Side-chain recognition between a nanobody and a bacterial PIN domain

A tyrosine on a helix lies at the center of this site, its ring flanked by a second tyrosine, an aspartate and several small polar residues. It belongs to the target, a bacterial PIN domain-containing protein, and the binder is a nanobody of 112 residues. Every structure and every verdict on binding here comes from computation rather than measurement.

Target sequence: MKIYLDNCCFNRPFDDQLQLRILLESEAKLRIQENIRSGTFELVWSYILDYENSQNPFLERREQIIKWRRYSDKDIEENEEVLNIASMIMKHGIKKLDSLHLACAIEANTDYFLTTDDGVIKKAKYIKNIQIVDPIAFIKEVNI

Starting nanobody: EVQLVESGGGLVQAGGSLRLSCVASGITIEKRLMAWYRQPPGNERDWVATIIGSLSNYADSVKGRFTVSRDNAKNTLYLQMNSLEPEDTATYYCWDYYRGIWGQGTLVTVSS

Predicted structure:
Amino acid sequence: MKIYLDNCCFNRPFDDQLQLRILLESEAKLRIQENIRSGTFELVWSYILDYENSQNPFLERREQIIKWRRYSDKDIEENEEVLNIASMIMKHGIKKLDSLHLACAIEANTDYFLTTDDGVIKKAKYIKNIQIVDPIAFIKEVNI
Amino acid sequence: EVQLVESGGGLVQAGGSLRLSCVASGITIEKRLMAWYRQPPGNERDWVATIIGSLSNYADSVKGRFTVSRDNAKNTLYLQMNSLEPEDTATYYCWDYYRGIWGQGTLVTVSS
């Protein structure tokens, strides 16, 4: 099973553990990460993930995310196909950077695109070549 | 061995322009994520600009004034700095994201 993680899925948003949804998202992210390390999930990487991570102001977090790149089986570079797919996705009102993430995932023939971005999830109906889900929904679907 | 060598720094009057260069060896920069950082006197390094493929982005403080670019044939990264202000005074560093390698820096001083 090939998965692509939007940058938000690498971070733990644990600022307040009392909210049930935040706790469930964090547990889902941890289980996903464990299955990437074990090789159960094939991690897809891309130049867009490196682009976003390079802008993270916290050095330690940048380095932790860079380490995930080493678990990837496929690392998508910029090419004309990615740019064309992204341009088509943008026509549905999806932001440029999100469209590039999705285009990379589609180019890699990814099964699931994981994100916590509600704007992307709401527009998932316009994207036909990949399943777009949040981490909680993903865990339920693949029963891990 | 990977090396990044910055050049083009110097003293410039406010409102002036300057182009910094970063020559890379040991890597090919064409598809790599490269960045410019700057360290004002007595402060930490601040991000200035990033380039990868056809994408580039800038810190808010330099948007519209600075342009990052590269010449793949010369394996060189550039930072064009226009409308320079005294607060742009800093040592400017070229950075390779994948190796975490910094150049030695080039000093830019903007006089009022």
């Amino acid at each position: 099973m090939k998965i692509y993680l939007d940058n938000c899925c690498f971070n733990r948003p644990f600022d307040d553990q009392l909210q049930l949804r935040i706790l469930l998202e964090s547990e889902a992210k941890l289980r996903i990460q464990e299955n990437i390390r074990s090789g159960t999930f094939e991690l897809v990487w891309s130049y867009i993930l490196d682009y976003e991570n390079s802008q993270n102001p916290f050095l330690e977090r940048r380095e932790q995310i860079i380490k995930w790149r080493r678990y990837s089986d496929k690392d998508i570079e910029e090419n004309e196909e990615v740019l064309n797919i992204a341009s088509m996705i943008m026509k549905h009102g999806i932001k440029k950077l999100d469209s590039l993430h999705l285009a990379c995932a589609i180019e890699a023939n990814t099964d699931y695109f994981l994100t916590t971005d509600d704007g992307v999830i709401k527009k998932a109906k316009y994207i036909k070549n990949i399943q777009i889900v949040d981490p909680i929904a993903f865990i339920k679907e693949v029963n891990i | 061995e990977v090396q990044l060598v910055e050049s083009g720094g110097g003293l410039v009057q406010a409102g002036g322009s300057l182009r910094l260069s970063c020559v890379a060896s040991g890597i090919t920069i064409e598809k790599r994520l490269m960045a410019w950082y700057r360290q004002p006197p007595g402060n930490e390094r601040d991000w200035v600009a990033t380039i990868i493929g056809s994408l580039s982005n800038y810190a808010d403080s330099v948007k519209g004034r600075f342009t990052v670019s590269r010449d793949n044939a010369k394996n060189t990264l550039y930072l064009q700095m226009n409308s320079l202000e005294p607060e742009d005074t800093a040592t400017y560093y070229c950075w390779d994201y994948y190796r975490g390698i910094w150049g030695q820096g080039t000093l830019v001083t903007v006089s009022s």

Numbering runs sequentially along each chain and follows no antibody scheme. The central tyrosine is the target's Tyr51, and in the starting model the binder surrounds it with Leu33 from CDR1 and with Thr50, Ile52, Leu55 and Asn57 from CDR2. The binder's CDR3 tyrosines, Tyr97 and Tyr98, hydrogen-bond to the target's Asp50. Each mutant is made from the best design so far, called the reference, and is compared with it.

1. In the model, L33P + L55Q renders the binder far less sticky toward the target. The mutant has no reliable bound structure. In the reference, the binder's Leu33 rests on target Asp50, Tyr51 and Ser54, while its Leu55 lies against target Tyr51 and Leu100. Proline constrains the backbone and removes an amide hydrogen, and glutamine puts a polar group on a hydrophobic surface. Either could account for the result. The starting design remains the reference.

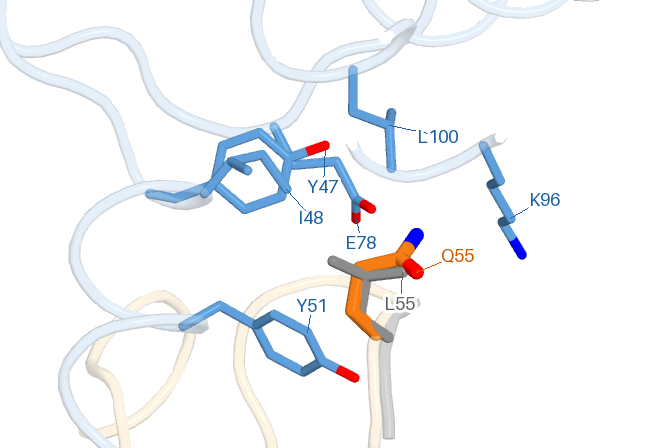
L55Q is shown near target Tyr47, Tyr51 and Leu100, with the old side chain in gray, the new one in orange and the target's residues in blue. In every panel, a dashed line is a polar contact in that particular model; a bond that most other predictions lack is treated as absent in the text.

2. If M34L + G53A is made, the binder is predicted to bind the target better. Position 34 in CDR1 makes no consistent contact as either methionine or leucine. In CDR2, Gly53 only grazes the target's Glu78, whereas alanine settles against both Glu78 and Tyr47. The binder's Lys31 also gains packing on target Glu77, and its Thr50 loses packing on target Tyr51. A methyl group filling a small gap is a plausible explanation, although the two edits are not tested apart. Both are carried into the new reference.

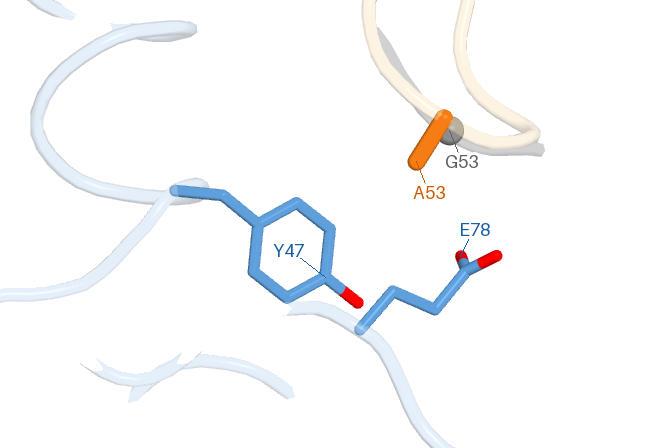
G53A is shown with target Tyr47 and Glu78.

3. K31E + Y98M likely makes a far looser binder than the reference. No convincing complex emerges. The binder's Lys31, in CDR1, forms a salt bridge with target Glu77, so a glutamate there would turn attraction into repulsion. The binder's Tyr98 lies against target Arg69, and methionine offers neither its flat ring nor its hydroxyl. The shares of the two edits are unknown, and neither is kept.

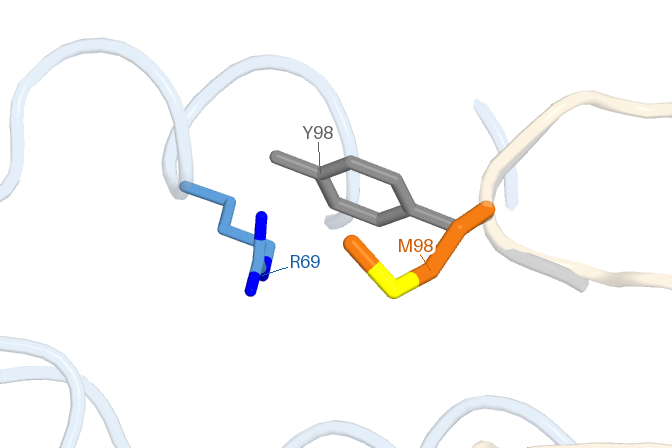
Y98M is shown near target Arg69, with the mutant laid onto the earlier design's pose.

4. One would expect the I52V + A53N mutant to bind the target much more weakly than the reference does. Its placement on the target is uncertain. The binder's Ile52 covers target Tyr47 and Tyr51, and valine retains that branched, nonpolar character with one carbon fewer. Asparagine is the greater chemical change, bringing a larger, polar group to the spot where Ala53 meets target Tyr47 and Glu78. Crowding there is a reasonable suspicion, though unproven. The reference stands.

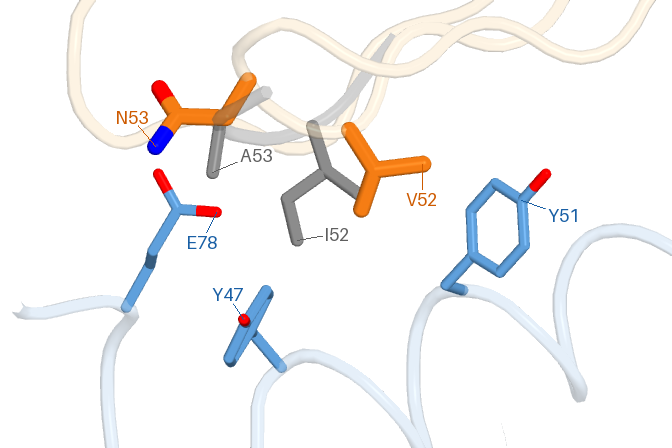
I52V + A53N is shown near target Tyr47, Tyr51 and Glu78, with the mutant laid onto the earlier design's pose.

5. Think of Y97T + Y98A as a large downgrade to predicted binding. The model cannot settle on a bound arrangement. In the reference, the binder's Tyr97 lies across target Asp50, Ser54 and Ile66 and hydrogen-bonds to target Asn53, while its Tyr98 rests on target Arg69. Threonine keeps a hydroxyl but has little reach, and alanine leaves only a methyl group. Removing both rings probably strips CDR3 of much of its contact surface. The edits are dropped.

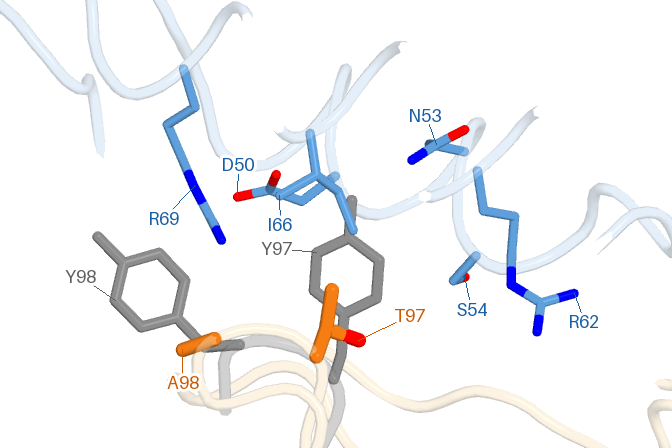
Y97T + Y98A is shown with target Asp50, Asn53, Ser54, Ile66 and Arg69.

6. Introducing L33S + Y98R into the binder decreases its predicted affinity for the target. Ser33 only brushes the target's Asp50 and Ser54, where leucine packs against them. Arg98 forms salt bridges with target Asp50 and Asp75, but it also brings positive charge close to target Arg69, the residue on which the tyrosine rests. Elsewhere, the binder's Tyr37 and Ser56 gain hydrogen bonds to target Arg62 and Tyr51, respectively, and its Asn57 packs on target Gln55. Lost packing, charge repulsion or both may outweigh these additions, a reminder that new salt bridges do not guarantee a gain. The reference is unchanged.

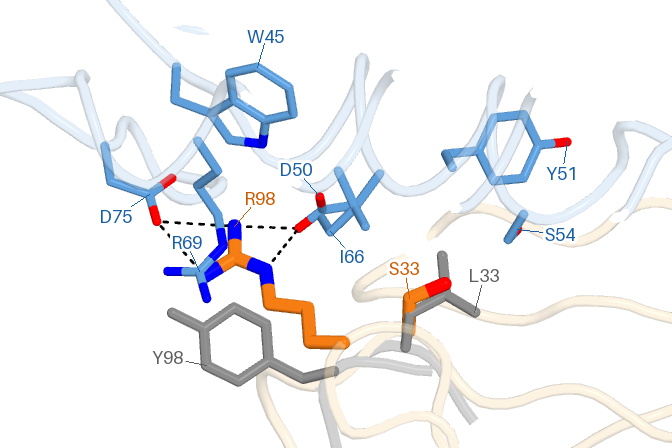
L33S + Y98R is shown with target Asp50, Ser54, Arg69 and Asp75.

7. As modelled, A53V + S54P + Y98L leaves the binder much less sticky toward the target. No dependable docking is found. Valine adds branched bulk where the binder's Ala53 meets target Tyr47 and Glu78. Proline removes the means by which the binder's Ser54 hydrogen-bonds to target Glu78, and it may reshape CDR2. Leucine takes away the ring that lies on target Arg69. With three contacts disturbed together, the cause cannot be assigned, and none of the edits is retained.

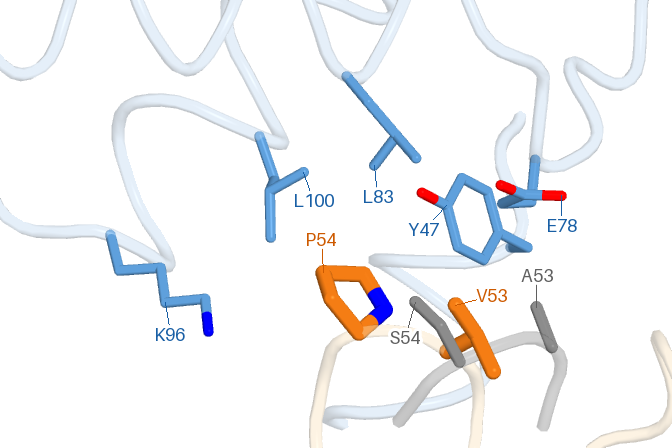
A53V + S54P is shown with target Tyr47, Glu78, Lys96 and Leu100.

8. If L33F + S56A + Y97L is made, the binder is expected to bind the target far worse. The mutant yields no trustworthy complex. The binder's Ser56, in CDR2, has only a glancing contact with target Tyr51, but its Leu33 and Tyr97 both press on target Asp50 and Ser54. Phenylalanine may be too large for position 33, and leucine at 97 cannot supply the hydrogen bond to target Asn53. Exchanging aromatic and aliphatic character between these sites evidently does not preserve the modelled fit in this combination. The reference stays.

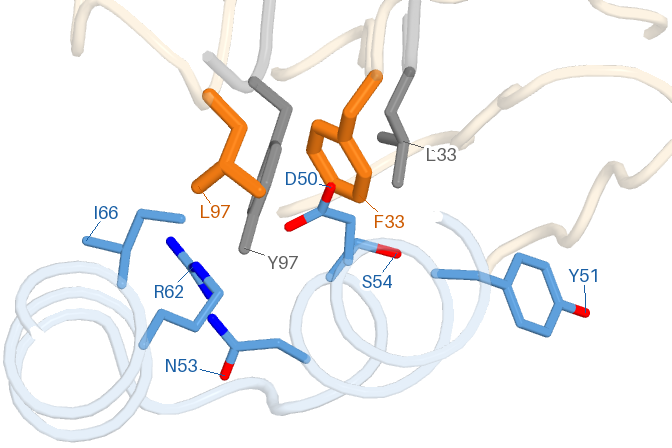
L33F + Y97L is shown with target Asp50, Tyr51, Asn53, Ser54 and Ile66.

9. R32S + I52F + Y58V likely makes a tighter binder than the reference. Positions 32 in CDR1 and 58 in CDR2 have no lasting target contact before or after the change. Phe52 lies on target Tyr47 and Tyr51, as isoleucine does. The differences appear elsewhere: the binder's framework Tyr37 gains hydrogen bonds to target Arg62 and the backbone of target Ser54, and its Thr50 returns to target Tyr51. Meanwhile, the binder's Lys31 loses its packing and salt bridge with target Glu77, so that pairing appears dispensable here. The pattern suggests a small reseating of the nanobody, which cannot be credited to any one edit. All three enter the new reference.

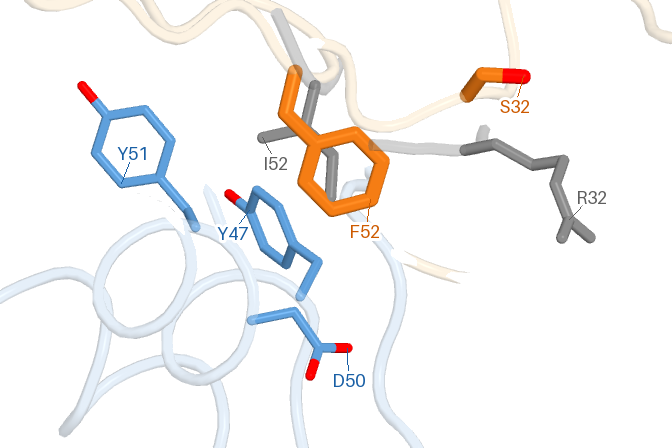
R32S + I52F is shown with target Tyr47, Asp50 and Tyr51.

10. One would expect the G100D mutant to bind the target more tightly than the reference does. Neither glycine nor aspartate at this CDR3 position holds a steady contact with the target. The one addition is a hydrogen bond from the binder's Tyr37 to the backbone of target Asn56. Replacing a flexible glycine might steady the loop, but the contacts offer no direct explanation. This mutant becomes the reference.

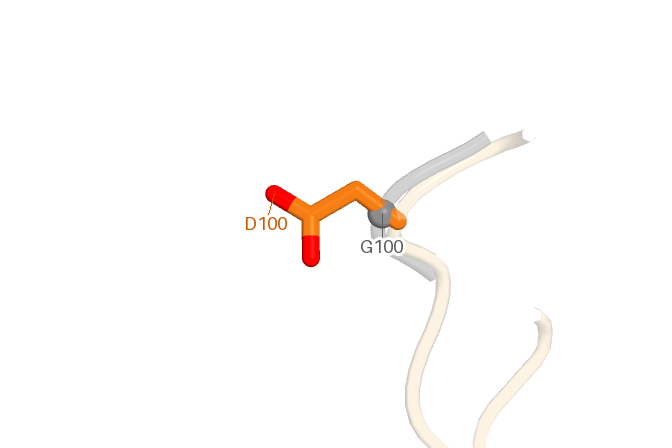
G100D is shown, with no target residue close enough to be drawn.

11. Think of F52V as a roughly neutral edit for predicted binding. Valine touches the same target residues as phenylalanine, Tyr47 and Tyr51, while the binder's Tyr37 gains packing on target Arg62 and its Asn57 on target Tyr51. Position 52 thus seems to accept nonpolar side chains of quite different sizes. This weakens the case that the phenylalanine ring drives the gain in mutant 9, and it points toward Asn53 in mutant 4, although the backgrounds differ. The reference keeps Phe52.

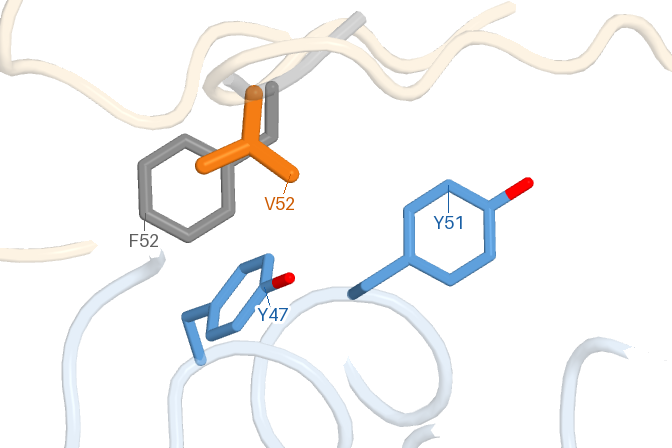
F52V is shown with target Tyr47 and Tyr51.

12. Introducing L33P + S54G + Y97W sharply decreases the binder's predicted affinity. The bound structure is no longer credible. Proline again displaces the leucine that rests on target Asp50 and Ser54. Glycine removes the hydroxyl from the binder's Ser54, which holds target Glu78 through both side chain and backbone. Tryptophan is aromatic, but it is broader than tyrosine and lacks the hydroxyl suited to Tyr97's hydrogen bonds with target Asp50 and Asn53. Any of these changes could be responsible, and all are set aside.

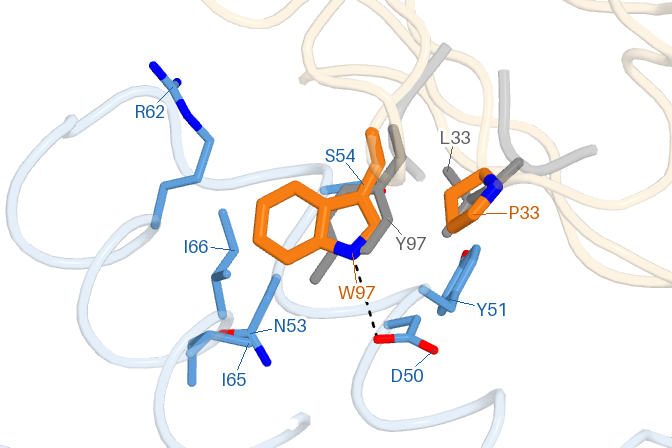
L33P + Y97W is shown with target Asp50, Tyr51, Asn53, Ser54 and Ile66.

13. In the model, L55I + Y98H renders the binder neither appreciably more nor less sticky toward the target. Ile55 stays on target Tyr51 and trades Leu55's contact with target Leu100 for one with target Tyr47. His98 preserves both the packing and the hydrogen bond at target Asp50, but gives up target Arg69. The binder's Asp100 also comes near the like-charged target Glu63. Each replacement appears to retain the useful chemistry, a nonpolar surface at 55 and a hydrogen-bonding ring at 98, although offsetting effects are possible. The reference is retained.

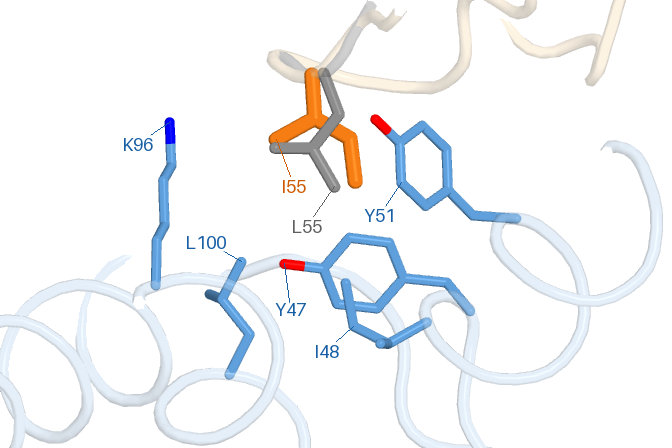
L55I is shown with target Tyr47, Ile48, Tyr51 and Leu100.

14. If S54L + N57Y is made, the binder is predicted to bind the target far worse. No well-defined complex results. Both edits replace small polar residues in CDR2 with bulky ones. Leucine has no hydroxyl to offer target Glu78, and tyrosine is probably too long to reproduce Asn57's hydrogen bond to target Gln55. These positions may depend on precise polar geometry more than on added surface. Neither edit is adopted.

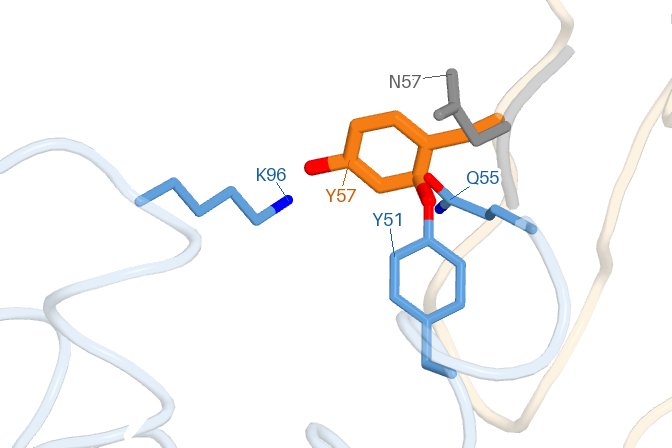
N57Y is shown with target Tyr51, Gln55 and Lys96.

15. N57T + Y98W likely makes a much looser binder than the reference. The model finds no secure placement for it. Threonine is polar but shorter than asparagine, and may fall short of target Gln55. Tryptophan puts a larger ring where Tyr98 lies between target Asp50 and Arg69 and hydrogen-bonds to the aspartate. Since histidine is tolerated there, the size of the ring or the position of its donor may matter, but the loss could equally arise at position 57. The reference is unchanged.

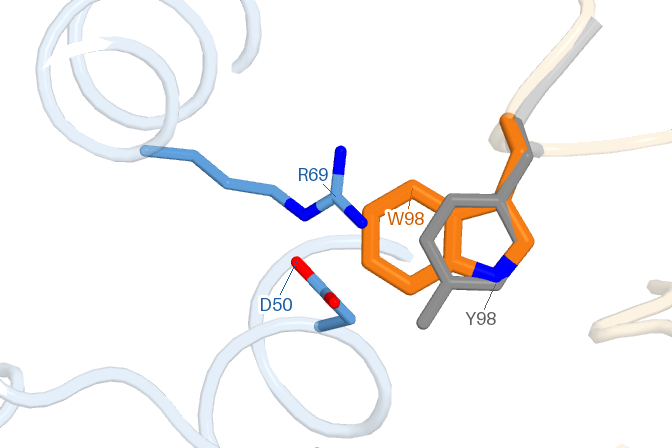
Y98W is shown near target Asp50 and Arg69, with the mutant laid onto the earlier design's pose.

The best design overall is mutant 10, which carries R32S + M34L + I52F + G53A + Y58V + G100D. It is predicted to bind far better than the starting nanobody, and its interface is modelled with confidence.

Final nanobody: EVQLVESGGGLVQAGGSLRLSCVASGITIEKSLLAWYRQPPGNERDWVATIFASLSNVADSVKGRFTVSRDNAKNTLYLQMNSLEPEDTATYYCWDYYRDIWGQGTLVTVSS

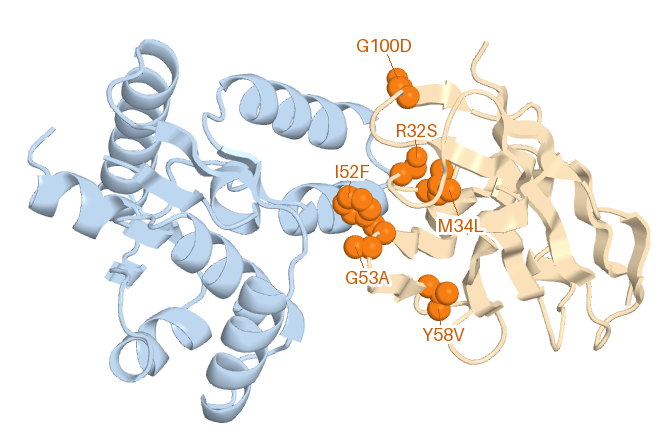
The whole final complex is shown with the target in pale blue, the binder in pale orange and the side chains that differ from the start as orange spheres.

The predictions favor a binder that covers the target's Tyr47 and Tyr51 with nonpolar CDR2 side chains: phenylalanine or valine at 52, a small alanine at 53, and leucine or isoleucine at 55. Around that patch they favor compact polar residues, with binder Ser54 holding target Glu78 and binder Asn57 holding target Gln55. Along the target's Asp50, Asn53 and Ser54, they favor the binder's Leu33 and Tyr97, with a hydrogen-bonding ring, tyrosine or histidine, at 98. The binder's Tyr37, Trp47, Thr50 and Trp95 complete the modelled interface, though none is varied. Edits away from direct contact also deserve attention, as Asp100 shows.

The predictions disfavor mutants that put proline at binder position 33 or 54, enlarge 53 beyond alanine, remove the polar groups at 54 or 55's nonpolar surface, or replace Leu33, Asn57 or Tyr97. The same holds for those with an aliphatic residue, tryptophan or arginine at 98. Each of these warnings rests on edits made in combination, so it marks a risk rather than an isolated cause.